The target is a HIT domain-containing protein from Alphaproteobacteria, possibly just one domain of it. The site joins a stretch near its N-terminus to nearby loops and a helix.

Target sequence: MDKSKEGLLGFVLDERLASSSFFIEDWPLCRVALKSDRTWPWLYLVPRRDNIREICELSVLDQVDFIREVAMAQQALQILYKPEKINTAALGNMVPQLHVHVFARYKDDRAWPQPVWAVQAAETPYTDQEKQAEIQKLKKCFEGLRRGDKAACHQ

Starting binder, an 86-residue minibinder: RRPPGMSPADNEAYQAMLRSMIEETEEEIVETKEYIAELAAMIADDKTPEEKKEKLRAARKEAVGYLGRAEKLLPELKKLLAAAEQ

The two are predicted to dock like this:
Amino acid sequence: MDKSKEGLLGFVLDERLASSSFFIEDWPLCRVALKSDRTWPWLYLVPRRDNIREICELSVLDQVDFIREVAMAQQALQILYKPEKINTAALGNMVPQLHVHVFARYKDDRAWPQPVWAVQAAETPYTDQEKQAEIQKLKKCFEGLRRGDKAACHQ
Amino acid sequence: RRPPGMSPADNEAYQAMLRSMIEETEEEIVETKEYIAELAAMIADDKTPEEKKEKLRAARKEAVGYLGRAEKLLPELKKLLAAAEQ
């Protein structure tokens, strides 16, 4: 069995990613989660494969699935939040488990035009109500995009 | 269809990349089918504990999905290679 399929049985989300985010849903490859800081609409996409640190370690199919899933996350953020720009980054200096940040940026956000990691500031938590509303909005948009119906993304 | 304006050397490199991707995808399909068969055998085995069977069924479902996506990807790669060989 190739390592890509082996990872399915052994995948464990890193505790630091789990503790800083809210689960939204699992896609064919990635676990999709909402970062617990509402300053930016911010998603984590984490390939559900064991012992993967870098994109080049994924199989061909997983690399194709990964970039397509990242693109779907970007599209959802564009539709829902109308940002000036989407930022997409795979860093991993603190949490080596491969994960991609996909988040909306605005000219008036507190870090513009700097990378958000260049600016240190307190996080703004979601209330439970805010969290639930955001997750449902995102899940509805994802379902609309899977059906090819961008208008349903707002329903 | 291959990108317009590609040099013969660049086109040969592109074709080599496609052949490598095709070969890997074909290998993955064979290996995934074998894995699905192994999972099915373990699920059918009365000696396998039921708690383990639940995990094996989930793994089989994911592997079947993976197989389906690989089988959809393969003809797309072959179509690109055929276009580049024109």
């Amino acid at each position: 069995m190739d390592k890509s399929k082996e990872g399915l049985l052994g995948f464990v989300l890193d505790e630091r990613l789990a503790s800083s985010s809210f689960f939204i849903e699992d896609w064919p490859l990635c676990r999709v989660a909402l970062k617990s800081d509402r300053t930016w609409p911010w998603l984590y996409l984490v390939p559900r494969r064991d012992n993967i640190r870098e994109i080049c370690e994924l199989s061909v199919l997983d690399q194709v699935d990964f970039i397509r899933e990242v693109a779907m996350a970007q599209q959802a953020l564009q539709i829902l939040y109308k940002p000036e720009k989407i930022n997409t980054a795979a860093l991993g200096n603190m949490v080596p488990q491969l994960h991609v940040h996909v988040f909306a940026r605005y000219k008036d956000d507190r870090a513009w035009p700097q990378p958000v990691w260049a600016v240190q500031a307190a996080e703004t938590p979601y209330t439970d109500q805010e969290k639930q509303a955001e997750i449902q909005k995102l899940k509805k948009c994802f379902e609309g995009l899977r059906r090819g119906d961008k208008a349903a993304c707002h329903q | 269809r291959r990108p317009p304006g590609m040099s013969p050397a660049d086109n040969e490199a592109y074709q080599a990349m496609l052949r490598s991707m095709i070969e890997e995808t074909e290998e993955e399909i064979v290996e995934t089918k074998e894995y699905i068969a192994e999972l099915a055998a373990m699920i059918a085995d009365d000696k396998t504990p039921e708690e383990k069977k639940e995990k094996l069924r989930a793994a089989r479902k994911e592997a079947v999905g993976y197989l389906g996506r690989a089988e959809k990807l393969l003809p797309e790669l072959k179509k690109l290679l055929a276009a580049a060989e024109q």

The binder's first two helices face target residues S4 to L9, P28, R49, S59 to D62, and D65. Nothing here is measured: all structures and binding effects are computed predictions. Every replacement is in the binder, made on the best design so far and judged against it.

## Design 1

M to A at position 21 (helix 1) and A to R at position 63 (helix 2) improve the modelled interface. A21 still rests on target V60. R63, where alanine had no lasting contact, hydrogen-bonds to the backbone of target S4 and K5 and meets G7, though it nears the like-charged R49. Both replacements are kept, their separate contributions unknown.

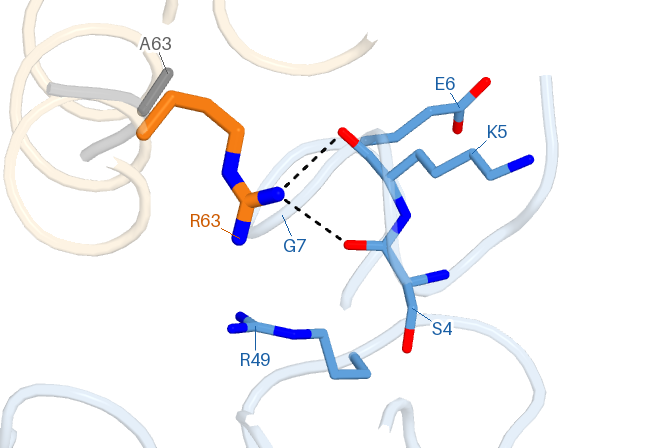
A to R at position 63 near target S4, K5, G7 and R49, with the old side chain gray, the new orange and target residues blue. The close-ups each come from a single predicted structure, whose polar contacts are dashed; a bond that most other predictions lack is treated as absent in the text.

## Design 2

With A to K at position 58, in helix 2, computed binding goes down sharply. Alanine only grazes target L8, and the lysine variant has no reliable placement. That faint contact does not explain the drop.

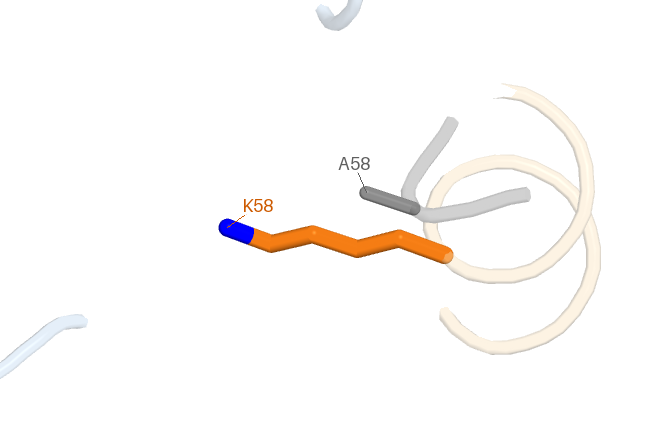
A to K at position 58, with no target residue close enough to draw.

## Design 3

S to A at position 20, E to D at position 28 and Y to F at position 35, all in helix 1, are predicted to be beneficial. Position 20 stays off the interface, while D28 leaves target K5 and brushes S59. The ring at 35, now without its hydroxyl, moves from target E6 to K5 and L9, plausibly suiting their hydrocarbon portions. Binder K55 also gains a backbone hydrogen bond to target L9. All three carry forward, with none individually credited.

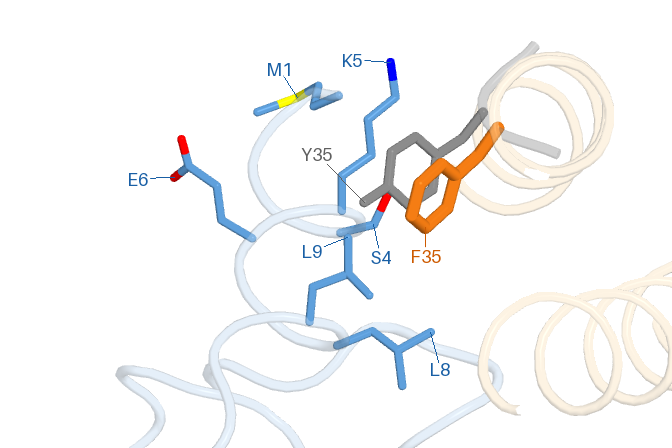
Y to F at position 35 near target K5, E6, L8 and L9.

## Design 4

R to A at position 63 and A to D at position 83, both in helix 2, are predicted to be neutral. The pose shifts, and A63 only skims target L8, which arginine lay against. Losing proximity to target R49's positive charge may offset that loss. Position 83 stays off the interface, and neither replacement is kept.

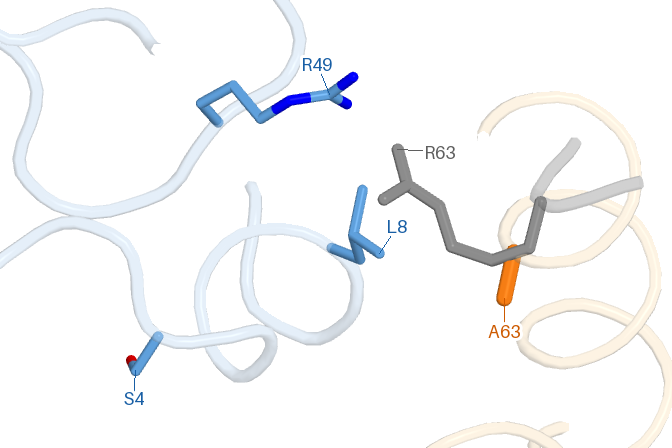
R to A at position 63 near target S4, L8 and R49.

## Design 5

After E to T at position 24 (helix 1) and R to S at position 69 (helix 2), the modelled interface deteriorates severely. E24 had hydrogen-bonded to target V60's backbone, while R69 lay on target L61 and salt-bridged D65. No dependable pose remains, perhaps because the shorter side chains cannot reach these partners.

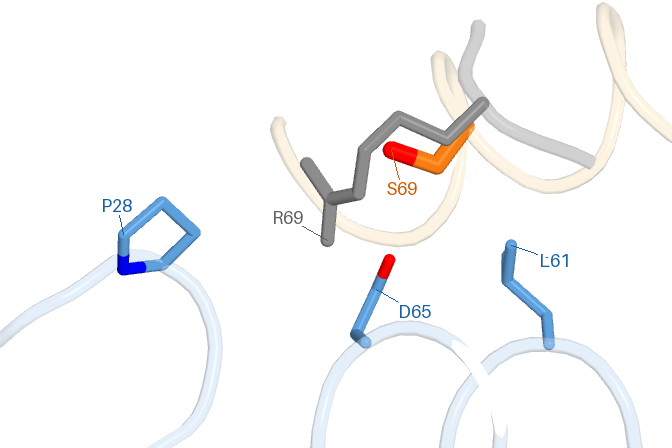
R to S at position 69 near target P28, L61 and D65.

## Design 6

E to L at position 62 and Y to V at position 66, in helix 2, rank far worse. E62 had contacted target L8 and salt-bridged R49; Y66 had covered target L61 and hydrogen-bonded to S59. Neither new side chain can form such polar bonds, which may explain why the model cannot place the binder with confidence.

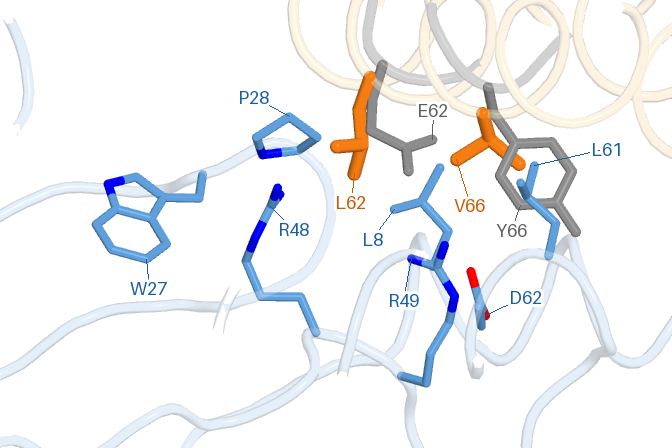
E to L at position 62 and Y to V at position 66, laid onto the earlier pose near target L8, R49 and L61.

## Design 7

D to R at position 28 and E to L at position 31 (helix 1), with E to K at position 62 (helix 2), are predicted to diminish binding greatly. The pose becomes uncertain. Three acids disappear: D28 beside target S59, E31 bonded to target M1's backbone, and E62 paired with target R49. Lysine could repel R49, but its effect is not isolated.

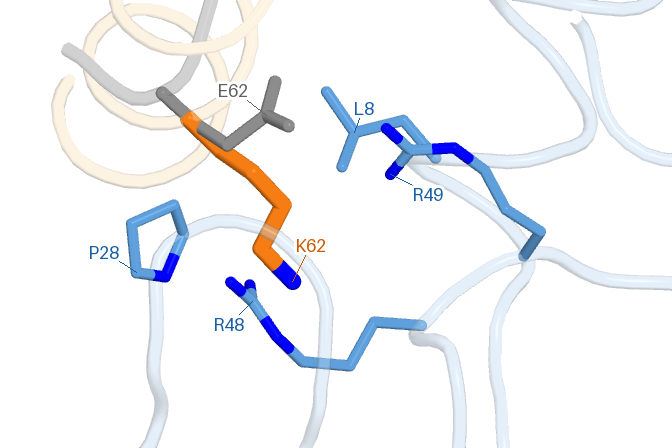
E to K at position 62, laid onto the earlier pose near target L8, R48 and R49.

## Design 8

F to E at position 35, in helix 1, is predicted to be deleterious. Glutamate contacts target L8 instead of K5 and L9, and binder K55 loses its bond to target L9. A charged group probably covers this partly greasy surface less well than a ring.

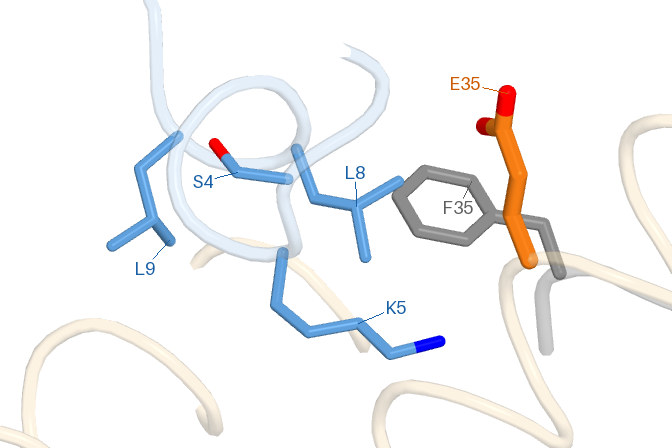
F to E at position 35 near target K5, L8 and L9.

## Design 9

For A to R at position 59, in helix 2, computed binding goes down. Alanine sits lightly against target L8 and L9, whereas arginine approaches the positive R49. The pose shifts and binder F35 loses target K5 and L9, suggesting crowding, repulsion or both.

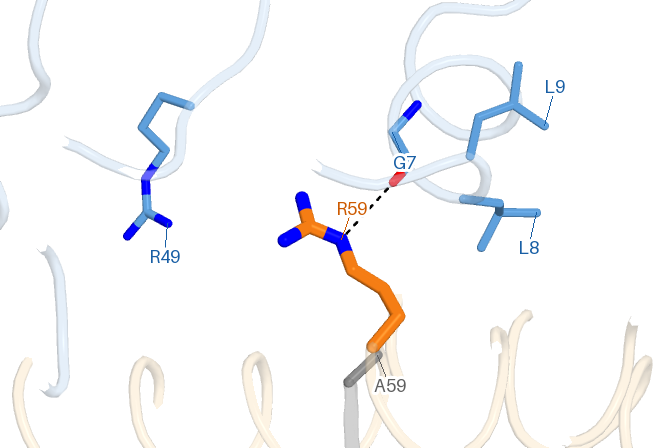
A to R at position 59 near target L8, L9 and R49.

## Design 10

Y to R at position 66, in helix 2, ranks much worse. Arginine retains tyrosine's contacts with target S59 and L61 and adds a salt bridge to D62. However, it approaches target R49, which loses its bridge to binder E62. A neutral ring seems better suited here than a positive charge.

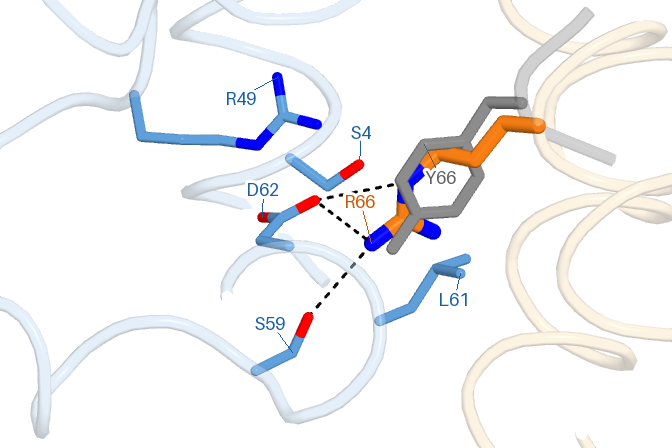
Y to R at position 66 near target R49, S59, L61 and D62.

## Design 11

The modelled interface deteriorates with E to L at position 38 (helix 1) and A to K at position 59 (helix 2). L38 gives up a salt bridge to target K5 and just brushes K3. K59 trades light leucine contacts for a bridge to target E6. Binder F35 loses its packing, as with arginine at 59, hinting that long side chains fit poorly there.

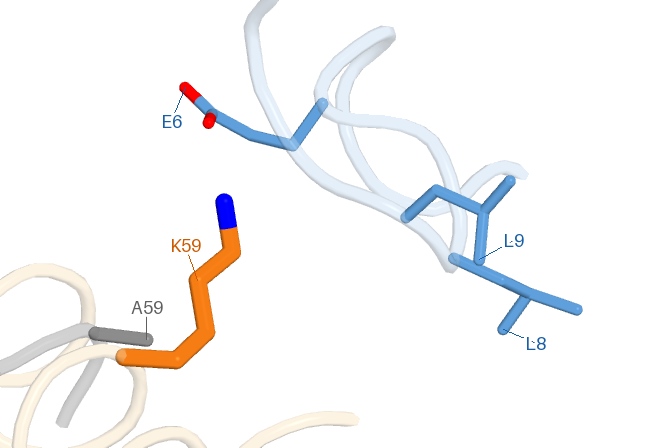
A to K at position 59 near target E6, L8 and L9.

## Design 12

F to I at position 35, in helix 1, is predicted to diminish binding. Isoleucine merely grazes target S4 and L8, abandoning K5 and L9. Since glutamate also fares poorly, the ring's shape and reach appear to matter beyond hydrophobicity.

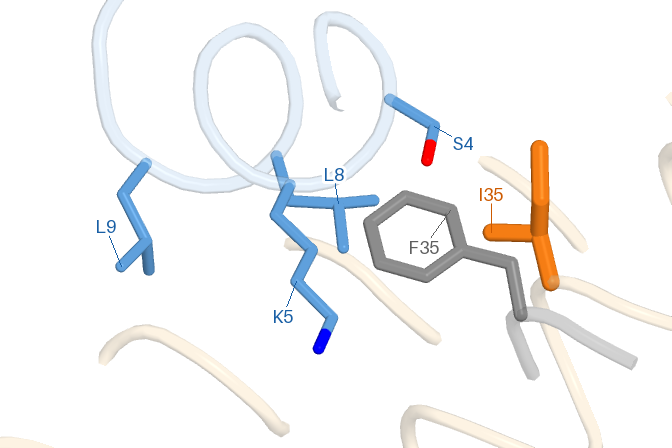
F to I at position 35 near target S4, K5, L8 and L9.

## Design 13

E to M at position 31 (helix 1) and E to P at position 62 (helix 2) are predicted to be strongly deleterious. No trustworthy pose emerges. The glutamates that bonded to target M1 and R49 are gone, and proline may also distort the helix.

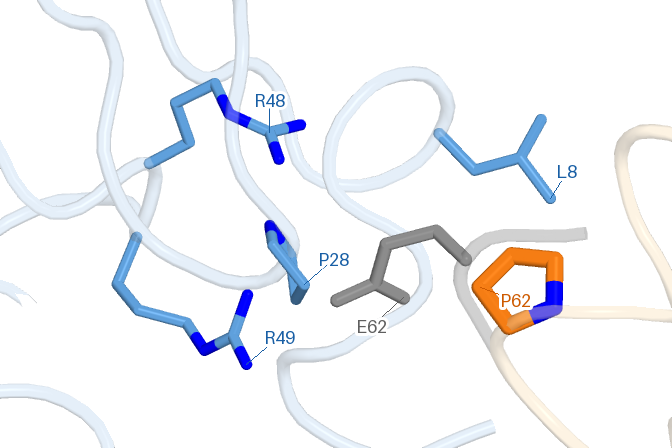
E to P at position 62, laid onto the earlier pose near target L8, P28 and R49.

## Design 14

I to V at position 22 (helix 1) and R to A at position 63 (helix 2) leave computed binding essentially unchanged. Position 22 makes no lasting contact, and A63 again loosens the packing against target L8. Arginine looks dispensable in this background, but neither replacement is adopted.

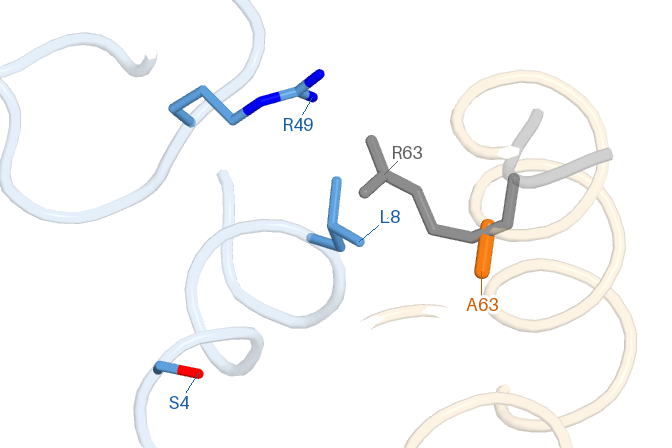
R to A at position 63 near target S4, L8 and R49.

## Design 15

With E to K at position 24 and E to Q at position 31, in helix 1, the design ranks far worse. K24 touches target S59 and V60, but its amine cannot accept the backbone hydrogen bond that glutamate did. Q31 loses target M1. Either loss could underlie the shifted pose.

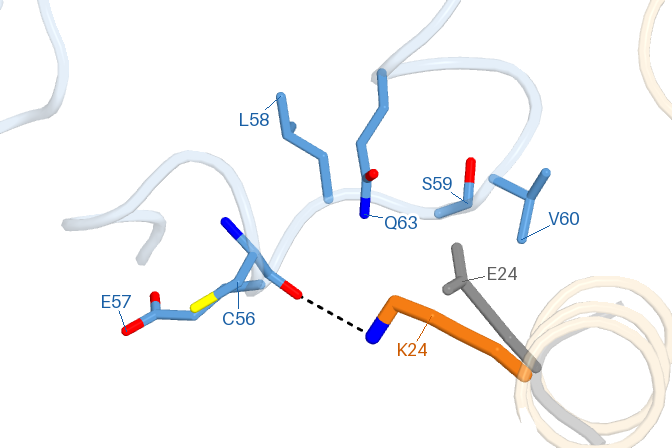
E to K at position 24 near target S59 and V60, with the old binder laid onto the new pose.

## Design 16

M to K at position 42, in helix 1, is predicted to boost binding and is kept. Neither side chain steadily touches the target, so direct contacts offer no explanation. Elsewhere, binder F35 moves from target K5 to E6, while binder A59 and R63 settle against target L9 and G7, respectively.

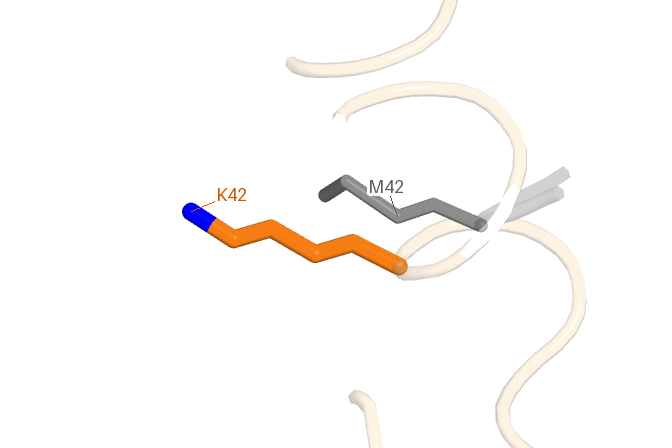
M to K at position 42, with no target residue close enough to draw.

## Design 17

A to I at position 13 and T to V at position 25 (helix 1), with L to Y at position 56 (helix 2), send computed binding steeply down. Position 13 stays off the interface, V25 packs more closely on target V60, and position 56 still only brushes target L9. Binder F35, A59 and R63 lose their latest contacts while others return, leaving the size of the drop unexplained.

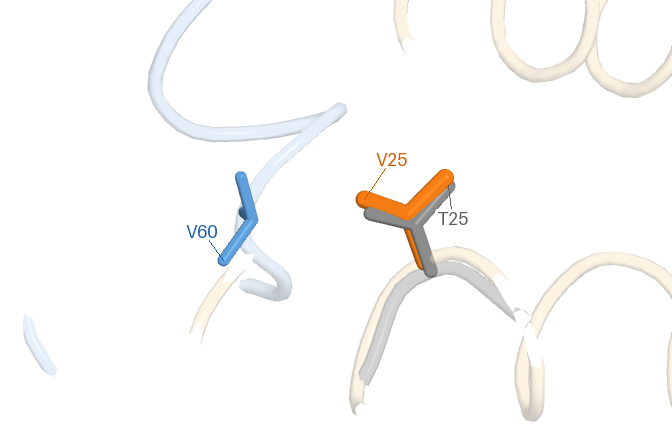
T to V at position 25 near target V60.

## What the predictions favor

Design 16 is the best overall and ranks far better than the start. It carries A20, A21, D28, F35, K42 and R63.

Final sequence: RRPPGMSPADNEAYQAMLRAAIEETEEDIVETKEFIAELAAKIADDKTPEEKKEKLRAARKERVGYLGRAEKLLPELKKLLAAAEQ

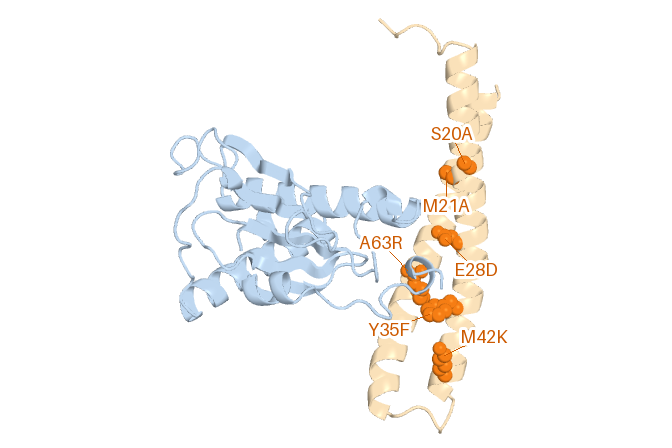
The final complex, with the target pale blue, the binder pale orange and side chains that differ from the start as orange spheres.

The predictions favor hydrophobic cover for the target's exposed valine and leucines, bordered by matched polar partners. Binder A21 and E24 meet target V60, with the glutamate accepting a backbone hydrogen bond. Binder Y66, R69 and L73 cover target L61, the tyrosine bonding to S59 and the arginine to D65. Binder E62 lies on target L8 and pairs with R49, while binder E31 pairs with target K5. The case for keeping 24, 31, 62 and 69 rests on combined replacements, so their individual importance is uncertain.

Single replacements give firmer support to an aromatic ring at binder position 35, tyrosine at 66, small residues at 58 and 59, and lysine over methionine at 42. Position 63 tolerates arginine or alanine. The predictions disfavor glutamate or isoleucine at 35 and long, positive side chains at 58, 59 or 66, even when the one at 66 gains a salt bridge.